The target is the plasmid stabilization system protein ParE from Gracilimonas, a member of a family of bacterial toxins normally restrained by partner antitoxins. The site spans its N-terminal tail, the following strand and a pair of helices, combining hydrophobic surface with charged side chains.

Target sequence: MDDHNFSVRLTEESKENYQQIKTYLISEFGVQVFNFFSEKFLGSLSLISVNPHLFPVFDKAKNIHKAVIRKEVSIFYEINEKENEVIILSIFDNRKDTPDF

Starting binder sequence: MKINLTNLFDSPEDQILVASFMLRQYAKEMRKQLKENGKPDPEDVRQFRRIARRYKRLLKEYERKLREQ

The predicted pose of the binder on its target:
Amino acid sequence: MDDHNFSVRLTEESKENYQQIKTYLISEFGVQVFNFFSEKFLGSLSLISVNPHLFPVFDKAKNIHKAVIRKEVSIFYEINEKENEVIILSIFDNRKDTPDF
Amino acid sequence: MKINLTNLFDSPEDQILVASFMLRQYAKEMRKQLKENGKPDPEDVRQFRRIARRYKRLLKEYERKLREQ
């Protein structure tokens, strides 16, 4: 039963979060730093797609999970088991603020 | 290997980056399968080909749009 991957979808909020990080990294550090980040980000999403329960529950009441990229960026997501879908809720720079869900 | 990241982003630039990532991951896995099993998993080959076609389509459309500017 290992062929059962979850589709991954970003909310409009998380797409905006990603674009803000992309713009920041390119402007401050250049495209190579952004490319490195994007590789790690997509790698994390592929792990989530294969095993959505791999990363710990952040908020059990709201069914939110948290994956951390290189200690600096967090991916917050929920799992829709019925639809085999993972929904990326926000992508956040850990050094700023924790998102309010 | 069963990655499902096809529809993450709306912009062609981001979609090209995702497709490139997926192709590299499938290629890496198929090289490992070749070494370990003598042949790649047929399902991974099918997915690699599907993503390669999408990548080529995305590049052609992006290039066309750049020419229109």
């Amino acid at each position: 039963m290992d062929d059962h991957n979850f589709s991954v979808r970003l909310t409009e909020e998380s797409k905006e979060n990603y674009q803000q990080i992309k713009t920041y990294l390119i402007s401050e550090f250049g495209v190579q730093v952004f490319n490195f980040f994007s590789e790690k980000f997509l790698g994390s999403l592929s792990l989530i797609s294969v095993n959505p329960h791999l990363f710990p529950v952040f908020d059990k009441a709201k069914n939110i999970h948290k994956a951390v990229i290189r200690k600096e960026v967090s991916i917050f997501y929920e799992i829709n088991e019925k639809e085999n879908e993972v929904i990326i809720l926000s992508i956040f720079d850990n050094r700023k603020d924790t998102p309010d869900f | 290997m069963k990655i499902n990241l096809t529809n993450l982003f709306d912009s062609p630039e981001d979609q090209i980056l995702v497709a490139s990532f997926m192709l590299r991951q499938y290629a890496k896995e198929m090289r490992k399968q070749l070494k370990e099993n003598g042949k790649p998993d047929p399902e991974d080959v099918r997915q690699f080909r599907r993503i390669a076609r999408r990548y080529k389509r995305l590049l052609k459309e992006y290039e066309r749009k750049l020419r229109e500017q």

The binder, a 69-residue minibinder, meets this site with its N-terminal loop and first helix. Every structure here is computed, and every reported effect rests on a model's assessment of the interface rather than on measurement. Mutations always refer to the binder, and each variant is made from the current lead, initially the starting design.

I3Q/L5I changes loop residues Ile3, which rests against target Ser46, and Leu5, which touches target Val8. Judged against the starting design, the variant's predicted hold on the target is far looser. Gln3 finds no steady partner, although Ile5 keeps Val8 and adds Leu45. Binder Asn4 gains a backbone hydrogen bond to Val8, while Glu13 loses its salt bridge to target Lys22. Polarity at position 3 or branching at position 5 could be responsible.

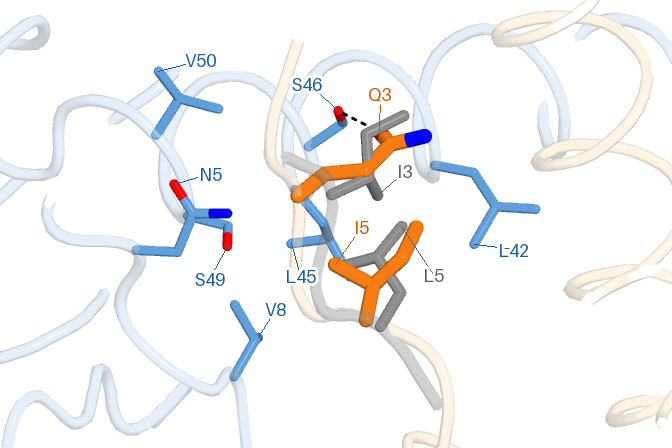
I3Q/L5I near target Val8, Leu45 and Ser46, with old side chains in gray, new ones in orange and target residues in blue. These views use one predicted model apiece and draw its polar contacts as dashes; a bond that most other predictions lack is treated as absent in the text.

L5F/F21Y replaces Leu5, beside target Val8, and the first helix's Phe21, which lies against target Glu39, Leu42 and Gly43. As a result, predicted affinity increases, and this variant becomes the current lead. Phe5 covers Val8, Leu45 and Ser46, displacing Ile3's contact with the serine. Tyr21 keeps Glu39 and Leu42 and hydrogen-bonds to Ser46. Either broader packing or the new bond could explain the gain.

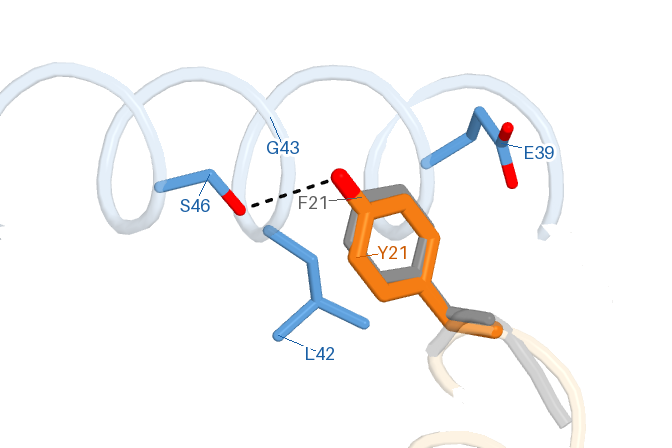
F21Y beside target Glu39, Leu42, Gly43 and Ser46.

D14Q alters a first-helix aspartate that hydrogen-bonds to target Gln19 and forms a salt bridge with Lys22. Modelled affinity after D14Q stands far below that of the current lead, and the binder can no longer be placed reliably. Glutamine is longer and neutral, which suggests that aspartate's charge, short reach or both matter here.

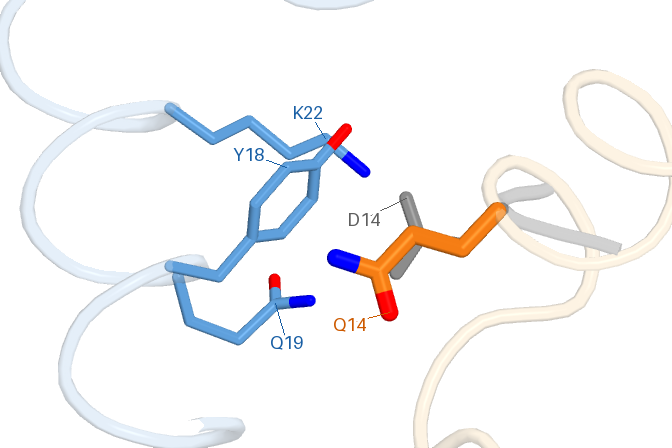
D14Q, overlaid on the earlier design's pose, near target Tyr18, Gln19 and Lys22.

I3L swaps Ile3, now only grazing target Asn5 and Ser46, for its isomer. The mutation improves predicted binding and joins L5F/F21Y in the current lead. Leu3 merely brushes Ser46, and Tyr21 loses its hydrogen bond there, so the contacts do not explain the gain. Perhaps moving the branch away from the backbone eases the loop's fit.

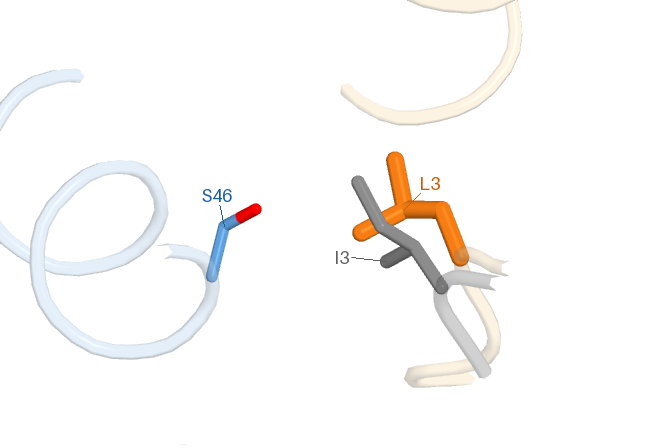
I3L next to target Ser46.

L8Y/D14S changes Leu8, a loop residue nestled against target Val8 and Leu45, and Asp14, the partner of target Gln19 and Lys22. The variant's computed hold is far looser than the current lead's, with no dependable binding geometry. Tyrosine may crowd the hydrophobic patch, and serine cannot supply a salt bridge, but their effects cannot be separated.

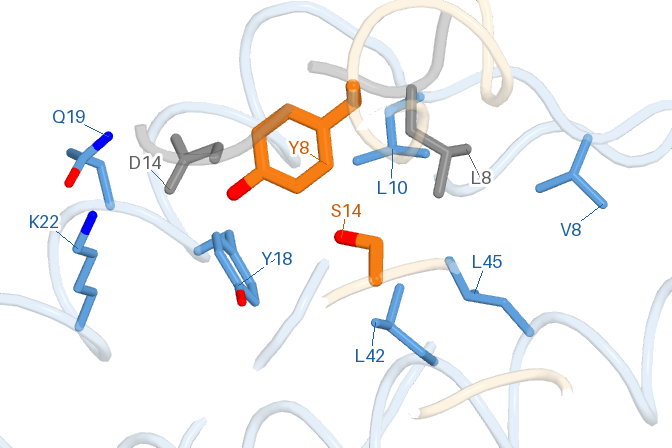
L8Y/D14S among target Val8, Leu45, Gln19 and Lys22.

N4Q lengthens loop residue Asn4, which has no persistent target contact in the current lead. As a result, expected affinity decreases. Gln4 touches target Ser7, hydrogen-bonds to the backbone of Asn5 and pairs its own backbone with that of Val8, but binder Phe5 loses a contact with target Leu42. The added polar contacts may come at the expense of hydrophobic packing.

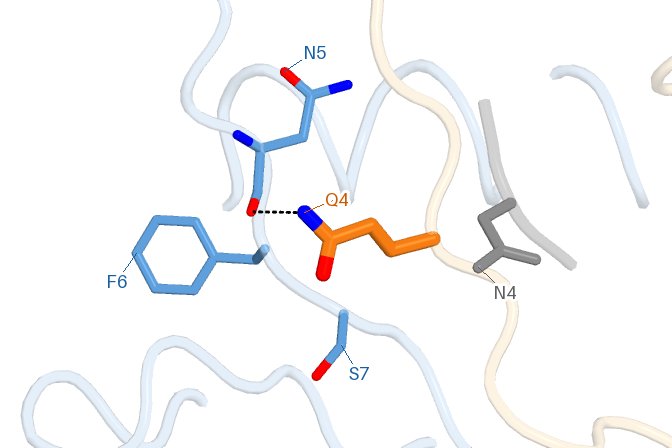
N4Q alongside target Asn5, Phe6 and Ser7.

K2M/L8M replaces Lys2, which touches target Asp3 and makes a backbone hydrogen bond to Asn5, and Leu8, on target Val8 and Leu45. Predicted affinity stands far below that of the current lead. Met2 keeps only the backbone bond, Met8 trades Val8 for Leu10, and Phe5 loses Leu42. Removing a positive charge near the acidic tail could hurt, as could a more flexible side chain at position 8.

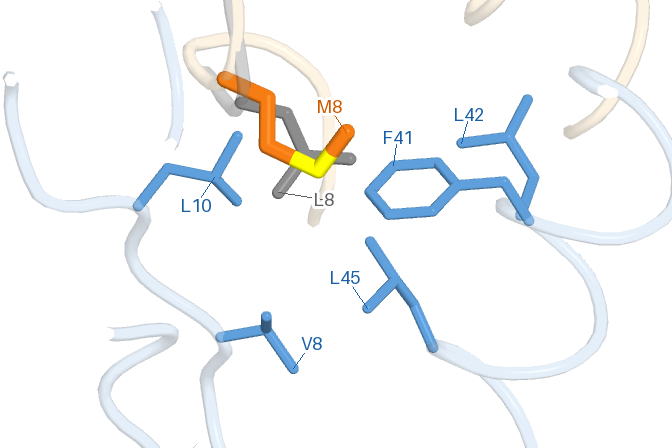
L8M near target Val8, Leu10 and Leu45.

L8P/E13D again changes Leu8, on target Val8 and Leu45, and shortens Glu13, a first-helix partner of target Lys22. The pair greatly weakens modelled binding and leaves the binder's position uncertain. Proline restricts the backbone and offers less hydrophobic reach, making it a plausible cause, though this variant alone cannot clear Asp13.

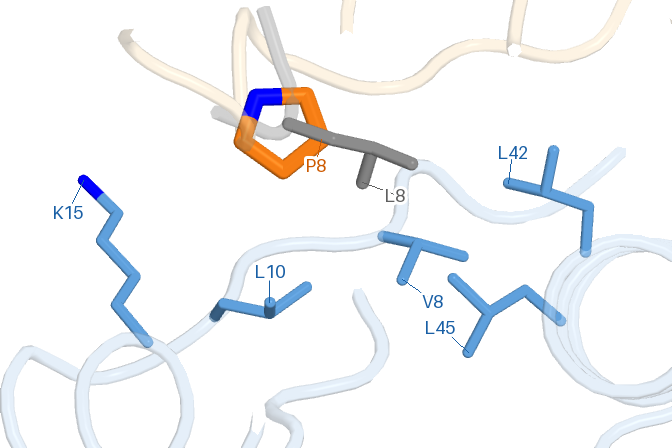
L8P near target Val8, Leu10, Leu42 and Leu45.

V45A trims Val45, a second-helix residue with no lasting target contact. The variant's predicted hold is neither appreciably firmer nor looser, and the current lead stays. Ala45 makes no steady contact either, as fits a position away from the interface.

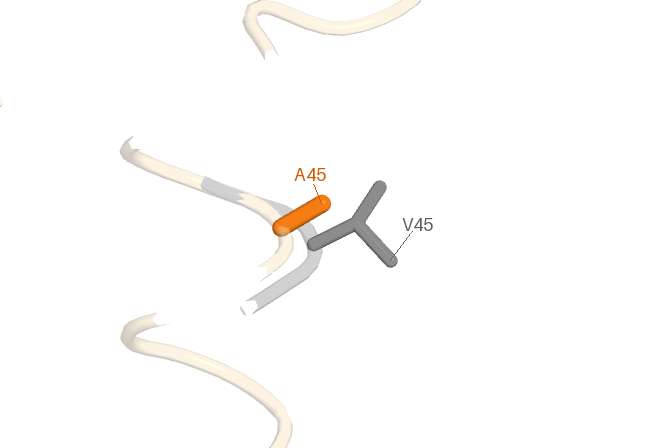
V45A, with no target residue close enough to be drawn.

F5I/F9I removes the loop's aromatic rings: Phe5 covers target Val8, Leu42, Leu45 and Ser46, while Phe9 lies against target Leu10 and Tyr18. Computed affinity decreases sharply, and no trustworthy arrangement of the complex emerges. Isoleucine is still hydrophobic, so size and shape probably matter at one or both positions.

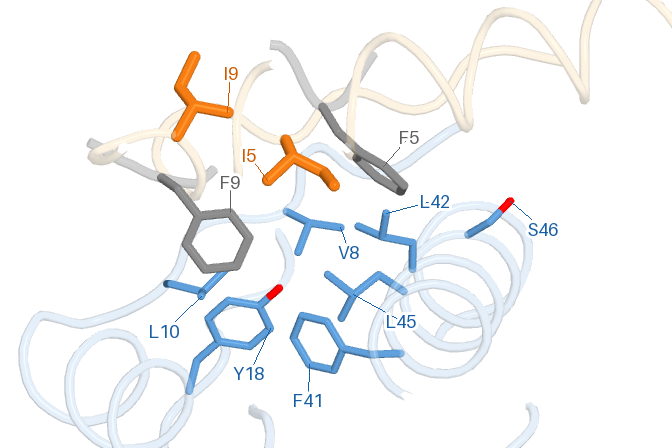
F5I/F9I facing target Val8, Leu10, Tyr18, Leu42 and Leu45.

L17S/R24H changes Leu17, against target Phe34, and Arg24, salt-bridged to target Glu39, both in the first helix. Expected affinity afterwards stands below that of the current lead. Neither new residue keeps a steady contact. Serine is probably too small and polar for Phe34, and histidine is shorter than arginine and usually uncharged, so either may contribute.

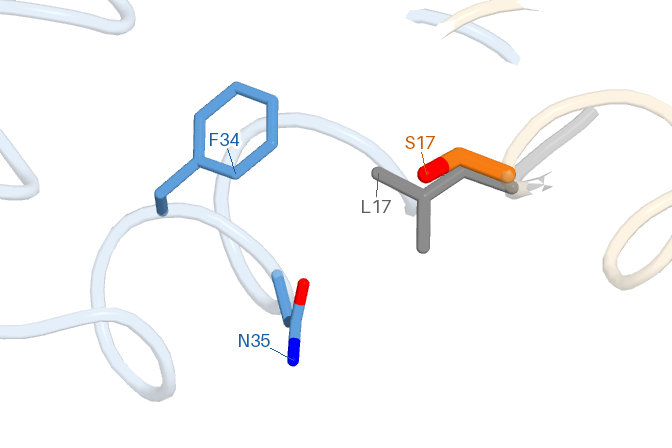
L17S beside target Phe34 and Asn35.

D14W/Y21R replaces Asp14, bonded to target Gln19 and Lys22, and Tyr21, resting on target Glu39 and Leu42. The pair severely weakens predicted binding, and the model cannot settle on a placement. Tryptophan puts uncharged bulk at a polar spot, while arginine brings charge beside Leu42, and either could be disruptive.

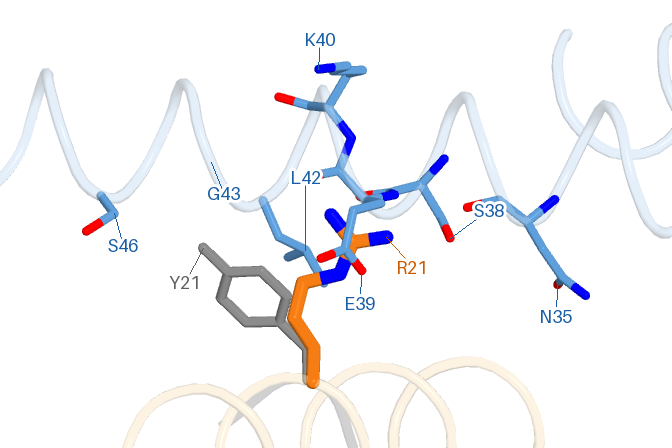
Y21R, overlaid on the earlier design's pose, near target Glu39, Leu42 and Gly43.

E13D/Y21F shortens Glu13, paired with target Lys22, and removes the hydroxyl from Tyr21, on target Glu39 and Leu42. This variant's modelled hold is firmer, and it becomes the current lead, retaining Leu3 and Phe5. Asp13 preserves the salt bridge, and the restored Phe21 contacts Glu39, Leu42, Gly43 and Ser46, although Phe5 gives up Leu42. Neither mutation can be credited alone. Still, the result points to proline as the earlier problem in L8P/E13D and shows that the tyrosine hydroxyl is dispensable in this setting.

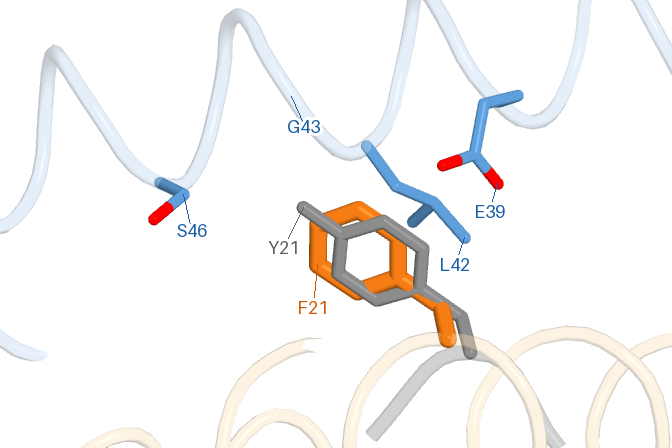
Y21F against target Glu39, Leu42, Gly43 and Ser46.

K2T/D14E changes Lys2, beside target Asp3, and lengthens Asp14, which engages target Gln19 and Lys22. As a result, predicted affinity drops steeply. Thr2 touches target Asp2 and makes a backbone hydrogen bond to Asn5. Glu14 keeps Lys22 and touches Tyr18 but loses Gln19, and Phe21 loses Ser46. Charge alone may be insufficient at position 14, though the missing lysine confounds that reading.

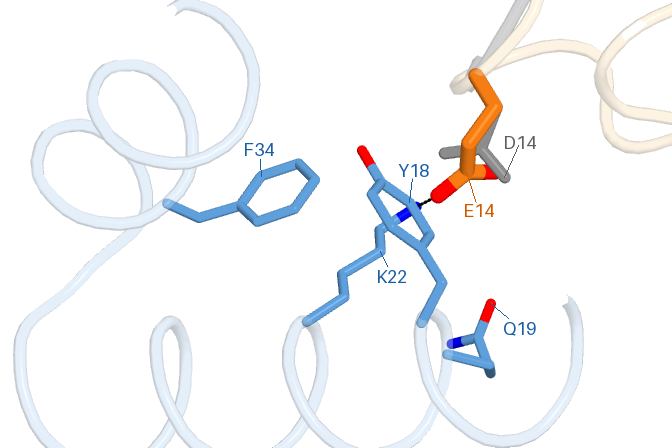
D14E near target Tyr18, Gln19 and Lys22.

L3Q/F5Y adds polar groups to Leu3, now against target His4, and Phe5, on target Val8, Leu45 and Ser46. Computed affinity stands far below that of the current lead. Gln3 hydrogen-bonds to target Ser49 and the Phe6 backbone, and Tyr5 to the Ser46 backbone, but the old packing disappears, as does Lys2's contact with Asp3. Such bonds must compete with water and probably fail to repay the lost hydrophobic burial.

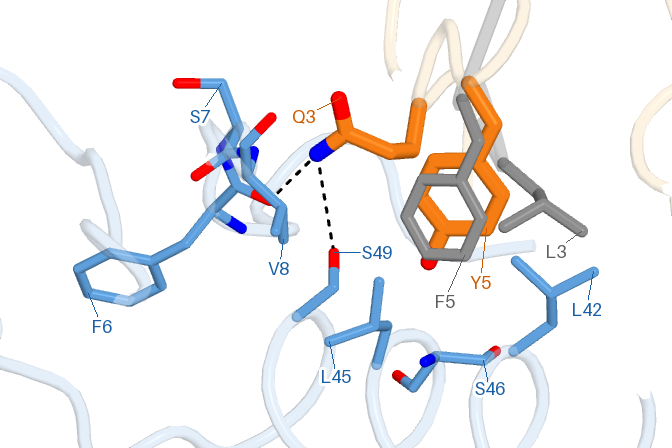
L3Q/F5Y near target Phe6, Val8, Leu45, Ser46 and Ser49.

F21I replaces the ring lying across target Glu39, Leu42, Gly43 and Ser46. It greatly weakens predicted binding. Ile21 touches Ser38, Glu39 and Leu42, the binder shifts, and its Lys2 and Leu8 lose target Asp3 and Leu45, respectively. Glycine leaves open space on a helix surface, which a flat ring likely covers better than a short, branched side chain.

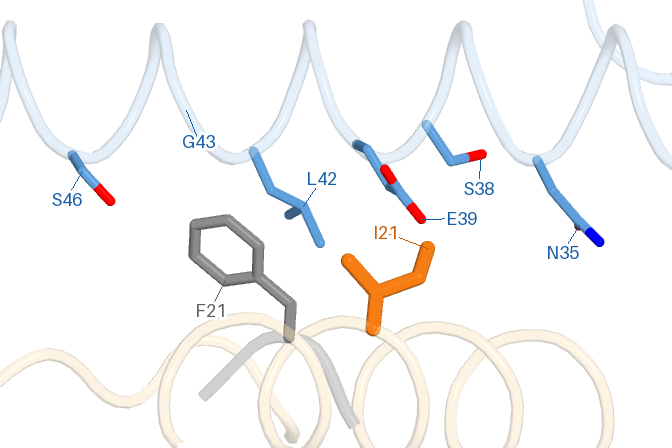
F21I near target Ser38, Glu39, Leu42, Gly43 and Ser46.

F5N puts a small amide where Phe5 covers target Val8, Leu45 and Ser46. Judged against the current lead, the variant's expected hold is far looser. Asn5 has no stable partner and the binder moves: Leu3 takes up target Leu45, Leu8 loses it, and Phe21 loses Ser46. Phe5 therefore appears to position its neighbors as well as providing its own packing.

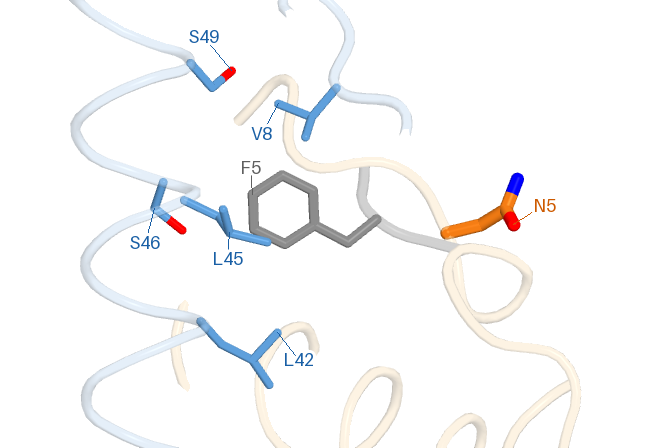
F5N near target Val8, Leu45 and Ser46.

The best design overall is the one reached with E13D/Y21F. It differs from the start by I3L/L5F/E13D, is predicted to bind far better, and has a confidently modelled interface.

Final binder sequence: MKLNFTNLFDSPDDQILVASFMLRQYAKEMRKQLKENGKPDPEDVRQFRRIARRYKRLLKEYERKLREQ

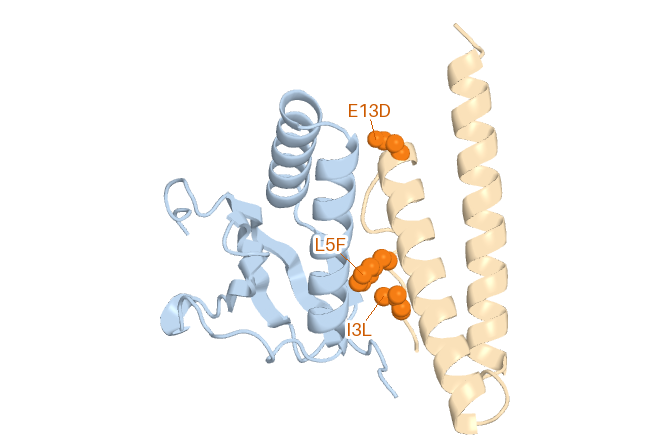
The whole final complex, with the target in pale blue, the binder in pale orange and side chains that differ from the start as orange spheres.

For this target, the predictions favor hydrophobic packing flanked by matched charges. The best evidence, from single mutations, supports Phe5 on target Val8 and Leu45, Phe21 over target Leu42 and Gly43, and the short, acidic Asp14 between target Gln19 and Lys22. Leucine is also preferred to isoleucine at position 3, for reasons that remain unclear.

Paired mutations suggest, less firmly, keeping Leu8 on target Val8 and Leu45, Phe9 on Leu10 and Tyr18, Leu17 on Phe34, Arg24 opposite Glu39, and Lys2 near the acidic tail. Position 13 accommodates either acidic residue facing Lys22. Binder Asp10 and Val18 contact target Lys15 and Leu42, respectively, but remain untested.

The predictions disfavor shrinking the aromatic anchors, neutralizing Asp14, and exchanging the loop's hydrophobic packing for extra hydrogen bonds.